Researcher: What is the target, and where is the site?

Modeller: It is a metal-dependent hydrolase, possibly just one domain. The site is a mostly helical, largely nonpolar surface with charged residues at its edges. Structures and outcomes here all come from computer prediction, with nothing measured in a lab.

Researcher: The target sequence is MNARGHFLVGAATGIALSLTKQLIQKELYPAREFDFGECATYALVGGGMALVPDLLEPSLRNPNHRQFCHSVVFGGLVLYACCGKHTHSLPVAARDLLAVGAMAYCSHLSVDALTPRSIRFC

The starting minibinder, 66 residues long, is MIIKYQIKFLKKFAKRNPGNPKAQKVAKKMEKKLEKAEKEVEKVPDPEVDIIMSIVLTALLYKAIN

The two are predicted to dock like this:
Amino acid sequence: MNARGHFLVGAATGIALSLTKQLIQKELYPAREFDFGECATYALVGGGMALVPDLLEPSLRNPNHRQFCHSVVFGGLVLYACCGKHTHSLPVAARDLLAVGAMAYCSHLSVDALTPRSIRFC
Amino acid sequence: MIIKYQIKFLKKFAKRNPGNPKAQKVAKKMEKKLEKAEKEVEKVPDPEVDIIMSIVLTALLYKAIN
């Protein structure tokens, strides 16, 4: 999948995460109105972060650009770095954006995992 | 695929509010609905359909709760 495709999947991930968050918030606070600004922000962050794996390990001519930064283990490291216990001192808005970014990064890896070449474990 | 990330994100919110039984109940209800939606998306092995179904099912859940 090309960069445009990864951006769209990452943006869709961000939108879906914003909708999930706002649905639970609506249940807790029924007077709350939908925040379209958050949805747009998560879409942009999601789309941008979905491009990062190929920025870290670009394809120069061809074949083996999918190295450690495209691995299952590295996807787990990104999730830990962005969502781990050490982030609990941050404001909730920042923690949520970090989670969106990490999940969008992993959406790139998930899409690559569906291809015949797939991704490496480490 | 996208629904799996939605479930992970939802579990994160639930852990943030451990002493709030209303938040736990809402998170559990929504997790069950997302798991049902994931089973429907898995029947159609197309990444583009996965994206569309994830957004549509989340929007329908929002409307159903209102």

Each step alters the template, meaning the best design so far. Binder Ile2, in helix 1, touches target Ala12. Give me a call on Ile2Met: keep, cut, or indifferent?

Modeller: Cut; predicted binding worsens sharply. No reliable complex emerges, so new contacts are unknown. This spot may favor a compact, branched side chain.

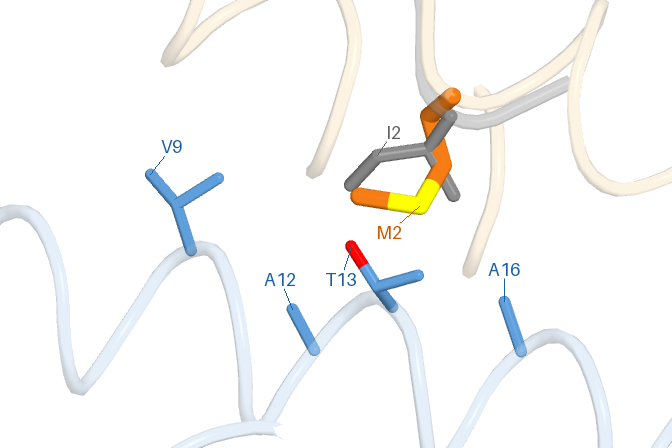
Ile2Met near target Val9, Ala12, Thr13 and Ala16, with the old side chain gray, the new orange and target residues blue. Throughout, dashed lines are the polar contacts of just the one model drawn; the description keeps to bonds found in a majority of the models.

Researcher: Binder Phe13 has no steady contact, while Arg16 touches target Val92 and pairs with Asp96, close to positive Arg95. What is the net effect of Phe13Ser with Arg16Lys?

Modeller: A large predicted loss, with no dependable pose. Serine may strip support from the binder's core, but the replacements can't be separated.

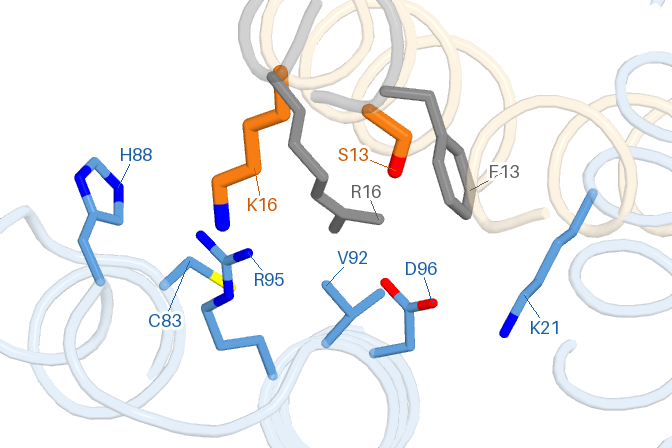
Arg16Lys and Phe13Ser, overlaid on the template's pose, near target Lys21, Arg95 and Asp96.

Researcher: Binder Gln6 rests on target Ala16 and hydrogen-bonds to Thr20. Quick check on Gln6Asp: gain, loss, or wash?

Modeller: A heavy computed loss, and the placement becomes uncertain. Aspartate is shorter, charged and normally no hydrogen-bond donor, so it probably can't replace glutamine's amide.

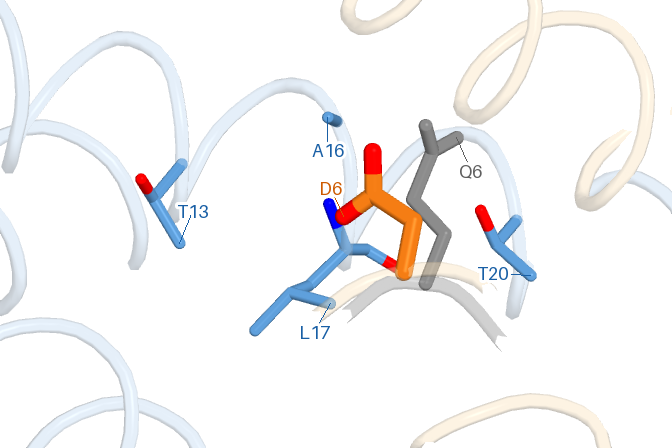
Gln6Asp, overlaid on the template's pose, near target Ala16 and Thr20.

Researcher: Now the same Gln6, plus helix 2's Lys22, which lies against target Leu28. Keep or cut Gln6Phe with Lys22His?

Modeller: Cut; modelled binding is far worse, without a settled pose. Phenylalanine can't hydrogen-bond to Thr20, though histidine may share the blame.

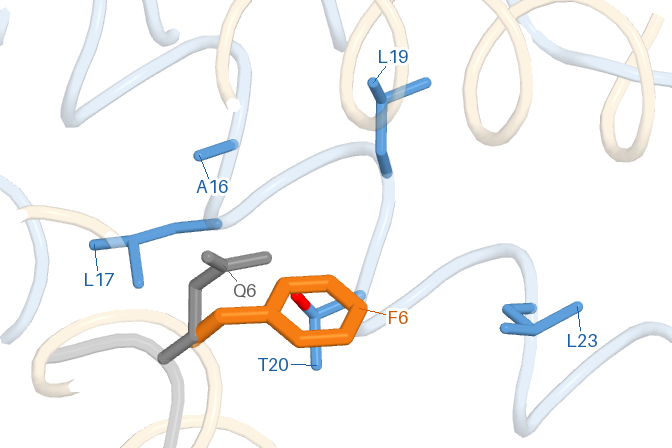
Gln6Phe, overlaid on the template's pose, near target Ala16, Leu17 and Thr20.

Researcher: Binder Leu10 meets target Ile24, and Lys29 has no stable partner. What is the net effect of Leu10Phe with Lys29Glu?

Modeller: A steep predicted loss, with no trustworthy complex. The ring might crowd Ile24, or the glutamate repel target Glu27.

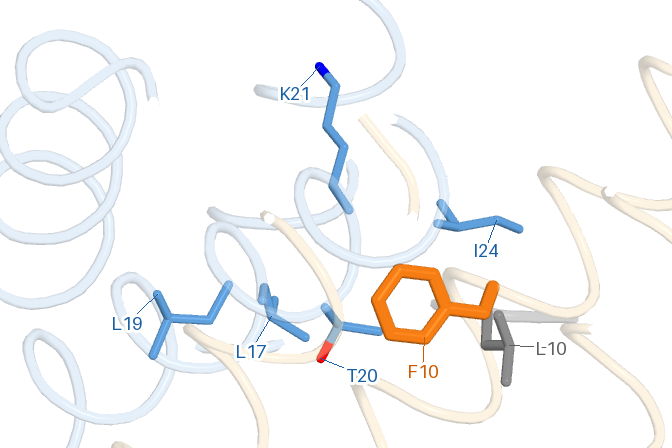
Leu10Phe, overlaid on the template's pose, near target Thr20, Lys21 and Ile24.

Researcher: The binder's terminal Asn66 touches target Lys26. Is Asn66Asp a gain, loss, or wash?

Modeller: A predicted wash, so asparagine stays. Aspartate forms a salt bridge with Lys26, but a pair at a chain end, probably exposed to water, may be worth little.

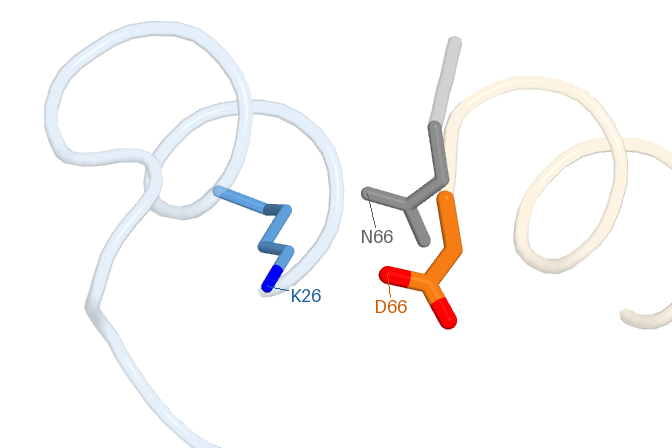
Asn66Asp beside target Lys26.

Researcher: Back to binder Lys22, against target Leu28. Your call on Lys22Ile alone?

Modeller: Cut; expected binding falls sharply, and no clear pose remains. A nonpolar neighbor doesn't guarantee that isoleucine fits. Lysine's flexibility or charge may matter.

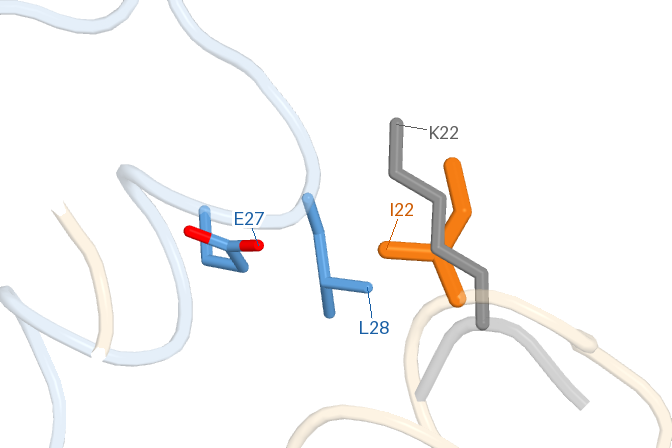
Lys22Ile near target Glu27 and Leu28.

Researcher: Binder Val26 sits against target Ile24 and Glu27. What does Val26Arg do to binding overall?

Modeller: It gives a large computed loss, with the docking unresolved. Arginine could in principle pair with Glu27, but is probably too bulky here.

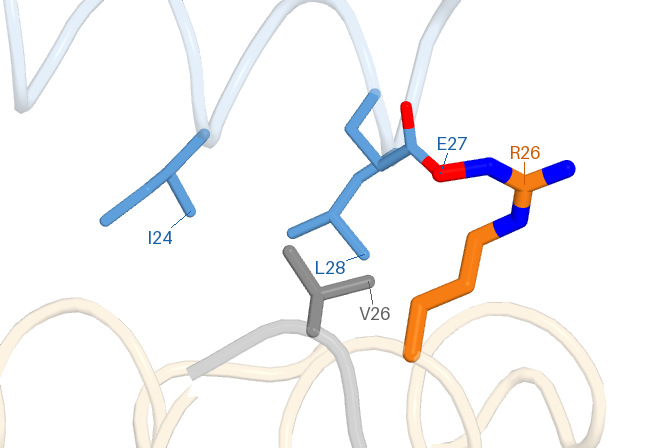
Val26Arg near target Ile24, Glu27 and Leu28.

Researcher: Binder Ala23 also touches target Leu28. Ala23Asn: gain, loss, or wash?

Modeller: A severe predicted loss, leaving no credible pose. Asparagine is larger, polar and less inclined to form a helix, any of which could hurt.

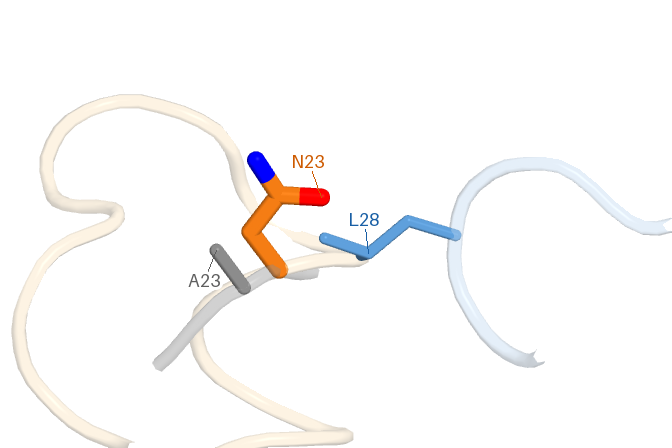
Ala23Asn beside target Leu28.

Researcher: Binder Arg16 still lies by target Val92, attracted to Asp96 and repelled by Arg95. Keep, cut, or indifferent on Arg16Glu?

Modeller: Keep; predicted binding improves, and this becomes the template. Glutamate contacts target His88 and forms a salt bridge with Arg95, though it sits near negative Asp96. The patch apparently prefers an acidic partner. Binder Lys12 also picks up target Cys83.

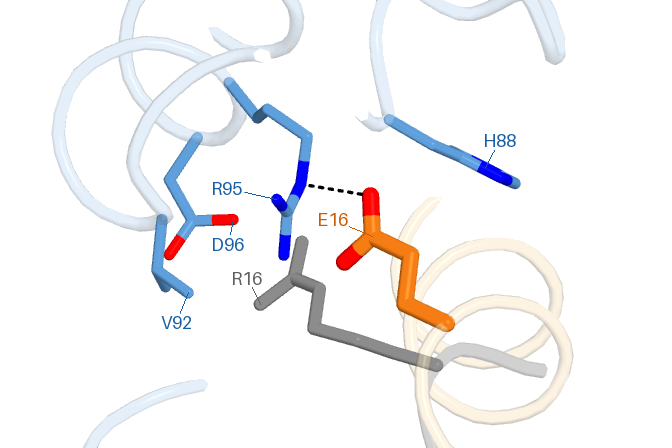
Arg16Glu among target His88, Val92, Arg95 and Asp96.

Researcher: Binder Ala23 touches target Leu28, and helix 3's Ile51 touches Val9 and Ala12. What is the net effect of Ala23Ser with Ile51Val?

Modeller: A large modelled loss, with no firm placement. Polarity at position 23 may again be unwelcome, or valine may be too short.

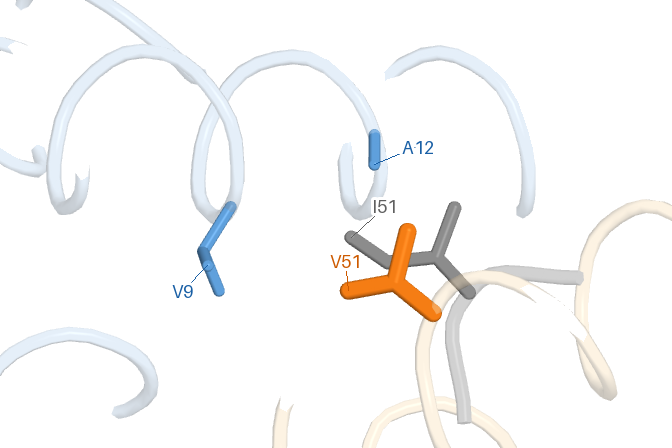
Ile51Val near target Val9 and Ala12.

Researcher: Binder Met30 lies on target Thr20 and Leu23. Quick check on Met30Glu?

Modeller: A major predicted loss, and no convincing complex. Putting a charge against leucine probably sheds water without offering a compensating partner.

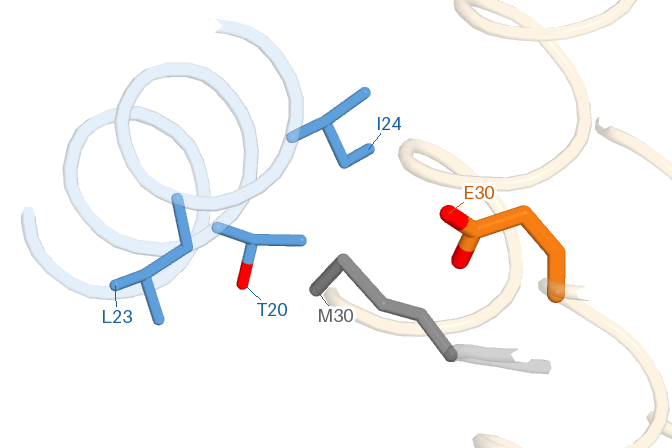
Met30Glu near target Thr20, Leu23 and Ile24.

Researcher: In this template, binder Phe13 touches target Ile24. Keep or cut Phe13Leu?

Modeller: Cut; computed binding is much worse, and the pose is uncertain. Leucine is still nonpolar, so the ring's size or shape seems to matter.

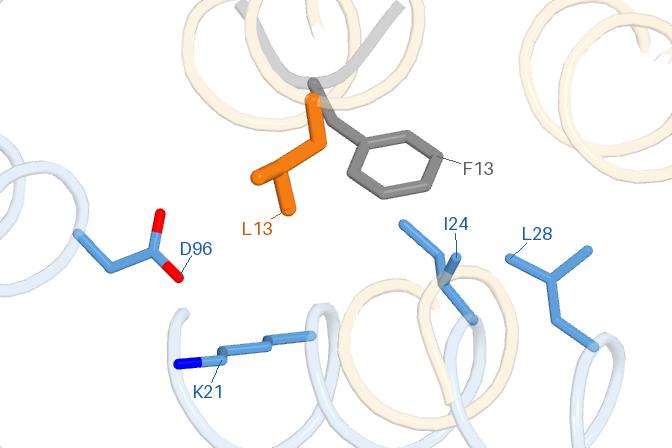
Phe13Leu, overlaid on the template's pose, near target Lys21, Ile24 and Leu28.

Researcher: Binder Phe9 reaches target Leu17, Lys21, Asp96, Ala99 and Met103, with Phe13 on Ile24. What is the net result of Phe9Val with Phe13Lys?

Modeller: A large predicted loss, without a reliable pose. Removing both rings likely hollows out the interface, though Phe9's share isn't isolated.

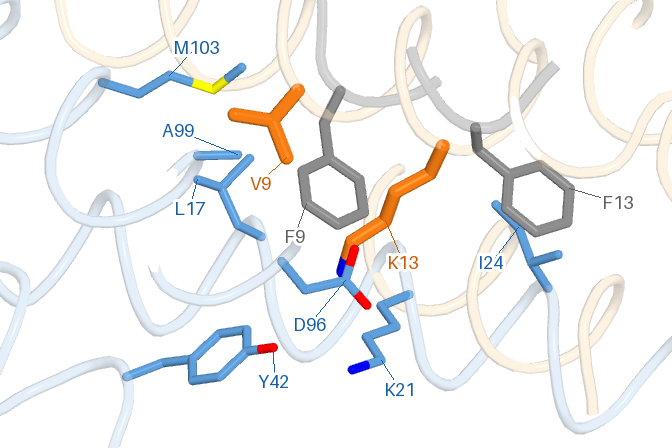
Phe9Val and Phe13Lys, overlaid on the template's pose, near target Leu17, Ile24 and Met103.

Researcher: Binder Ile2 now touches target Ala12 and Thr13, and Lys22 still meets Leu28. Ile2Tyr with Lys22Phe: gain, loss, or wash?

Modeller: A deep modelled loss, with no settled complex. Both positions have already resisted single replacements, so either ring could be a poor fit.

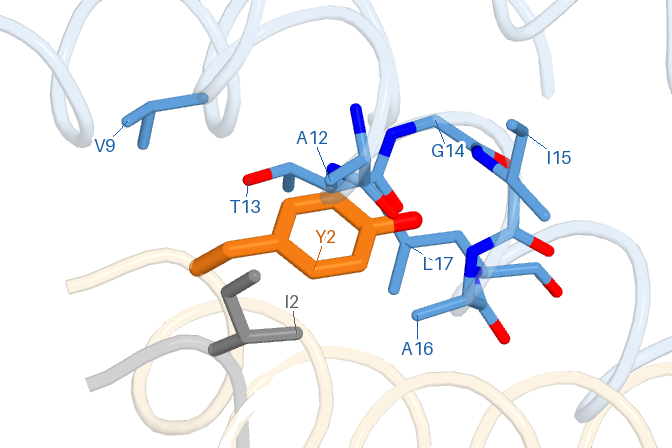
Ile2Tyr, overlaid on the template's pose, near target Ala12, Thr13 and Ala16.

Researcher: Binder Glu16 touches target His88 and pairs with Arg95, while Leu34 has no consistent contact. Your call on Glu16Asp with Leu34Phe?

Modeller: Keep; predicted binding improves, and both enter the template. Aspartate retains the salt bridge and hydrogen-bonds to His88, while phenylalanine reaches target Leu23. Either could explain the gain. Elsewhere, binder Phe13 adds target Leu28 and Lys29 pairs with Glu27, while Asn66 leaves Lys26.

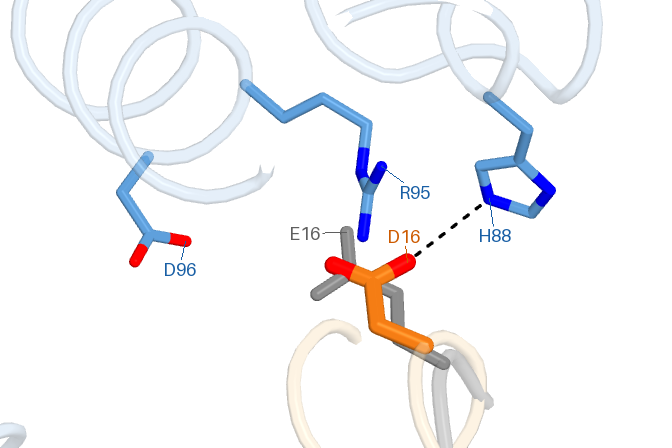
Glu16Asp near target His88, Arg95 and Asp96.

Researcher: Binder Lys12 touches target Cys83 and Ala99 and pairs with Asp96, close to Arg95. What is the net effect of Lys12Arg?

Modeller: A net loss in predicted binding, so lysine stays. Arginine keeps the Asp96 pairing and hydrogen-bonds to Arg95's backbone, but leaves Cys83 and Ala99. Binder Asp16 also loses its hydrogen bond to His88, suggesting the larger group disturbs this patch.

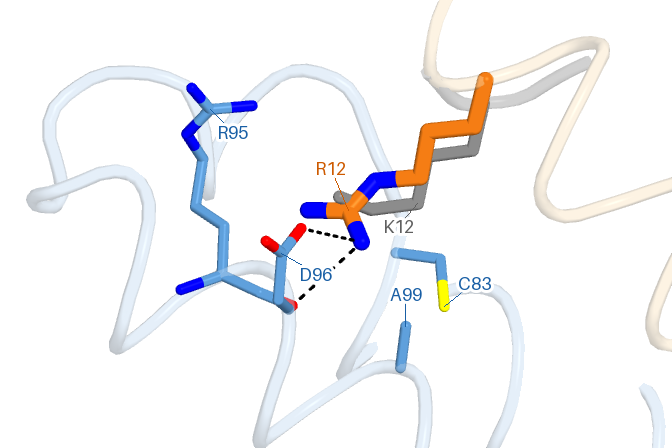
Lys12Arg among target Cys83, Arg95, Asp96 and Ala99.

Researcher: Binder Ile65, in helix 3, contacts target Leu23, Lys26 and Glu27. Ile65Ala: gain, loss, or wash?

Modeller: A predicted gain, and it joins the template. Alanine keeps Lys26 and Glu27 but gives up Leu23. Binder Asp16 no longer sits close to target Asp96, while Lys29's salt bridge disappears. The contacts don't clearly explain the gain; a small, helix-friendly residue may simply settle better.

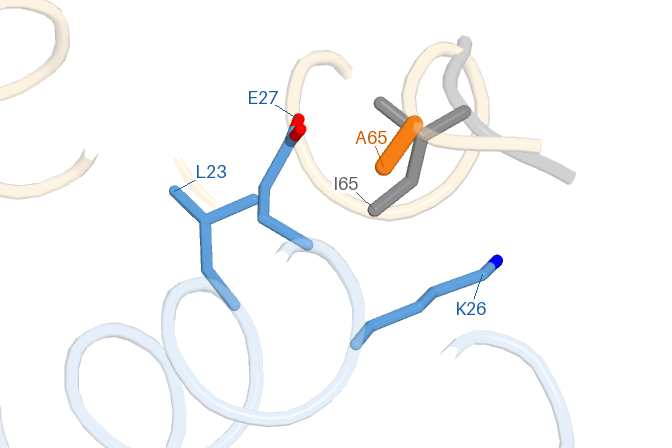
Ile65Ala near target Leu23, Lys26 and Glu27.

Researcher: Which design is best overall?

Modeller: The one carrying Arg16Asp, Leu34Phe and Ile65Ala, predicted to bind far better than the start, with a confidently modelled interface. Its sequence is MIIKYQIKFLKKFAKDNPGNPKAQKVAKKMEKKFEKAEKEVEKVPDPEVDIIMSIVLTALLYKAAN

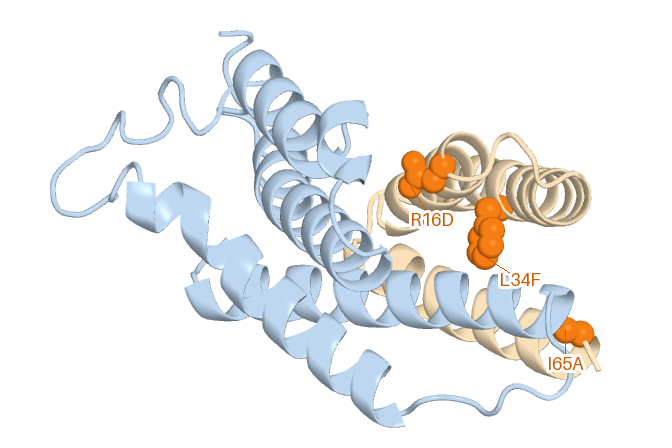
The final complex, target pale blue and binder pale orange, with side chains that differ from the start as orange spheres.

Researcher: So what does this target want from a binder?

Modeller: The predictions favor a snug, mostly nonpolar face with well-placed polar groups. On binder helix 1, that means compact Ile2 at target Ala12, Gln6 hydrogen-bonding to Thr20, and aromatic Phe13 on Ile24 and Leu28. Phe9 spans target Leu17, Lys21 and Met103, and Tyr5 hydrogen-bonds to Ser110, though neither was replaced alone.

At the charged edge, they favor lysine at binder position 12 and an acid at 16. The final Asp16 hydrogen-bonds to target His88, although its salt bridge with Arg95 isn't evident in the final model.

On the other helices, they favor binder Lys22 by target Leu28, small residues at 23, 26 and 65, and nonpolar Met30 and probably Phe34 over target Leu23. They disfavor charges at binder positions 6, 26 and 30, and even mild-looking replacements at 2 and 13.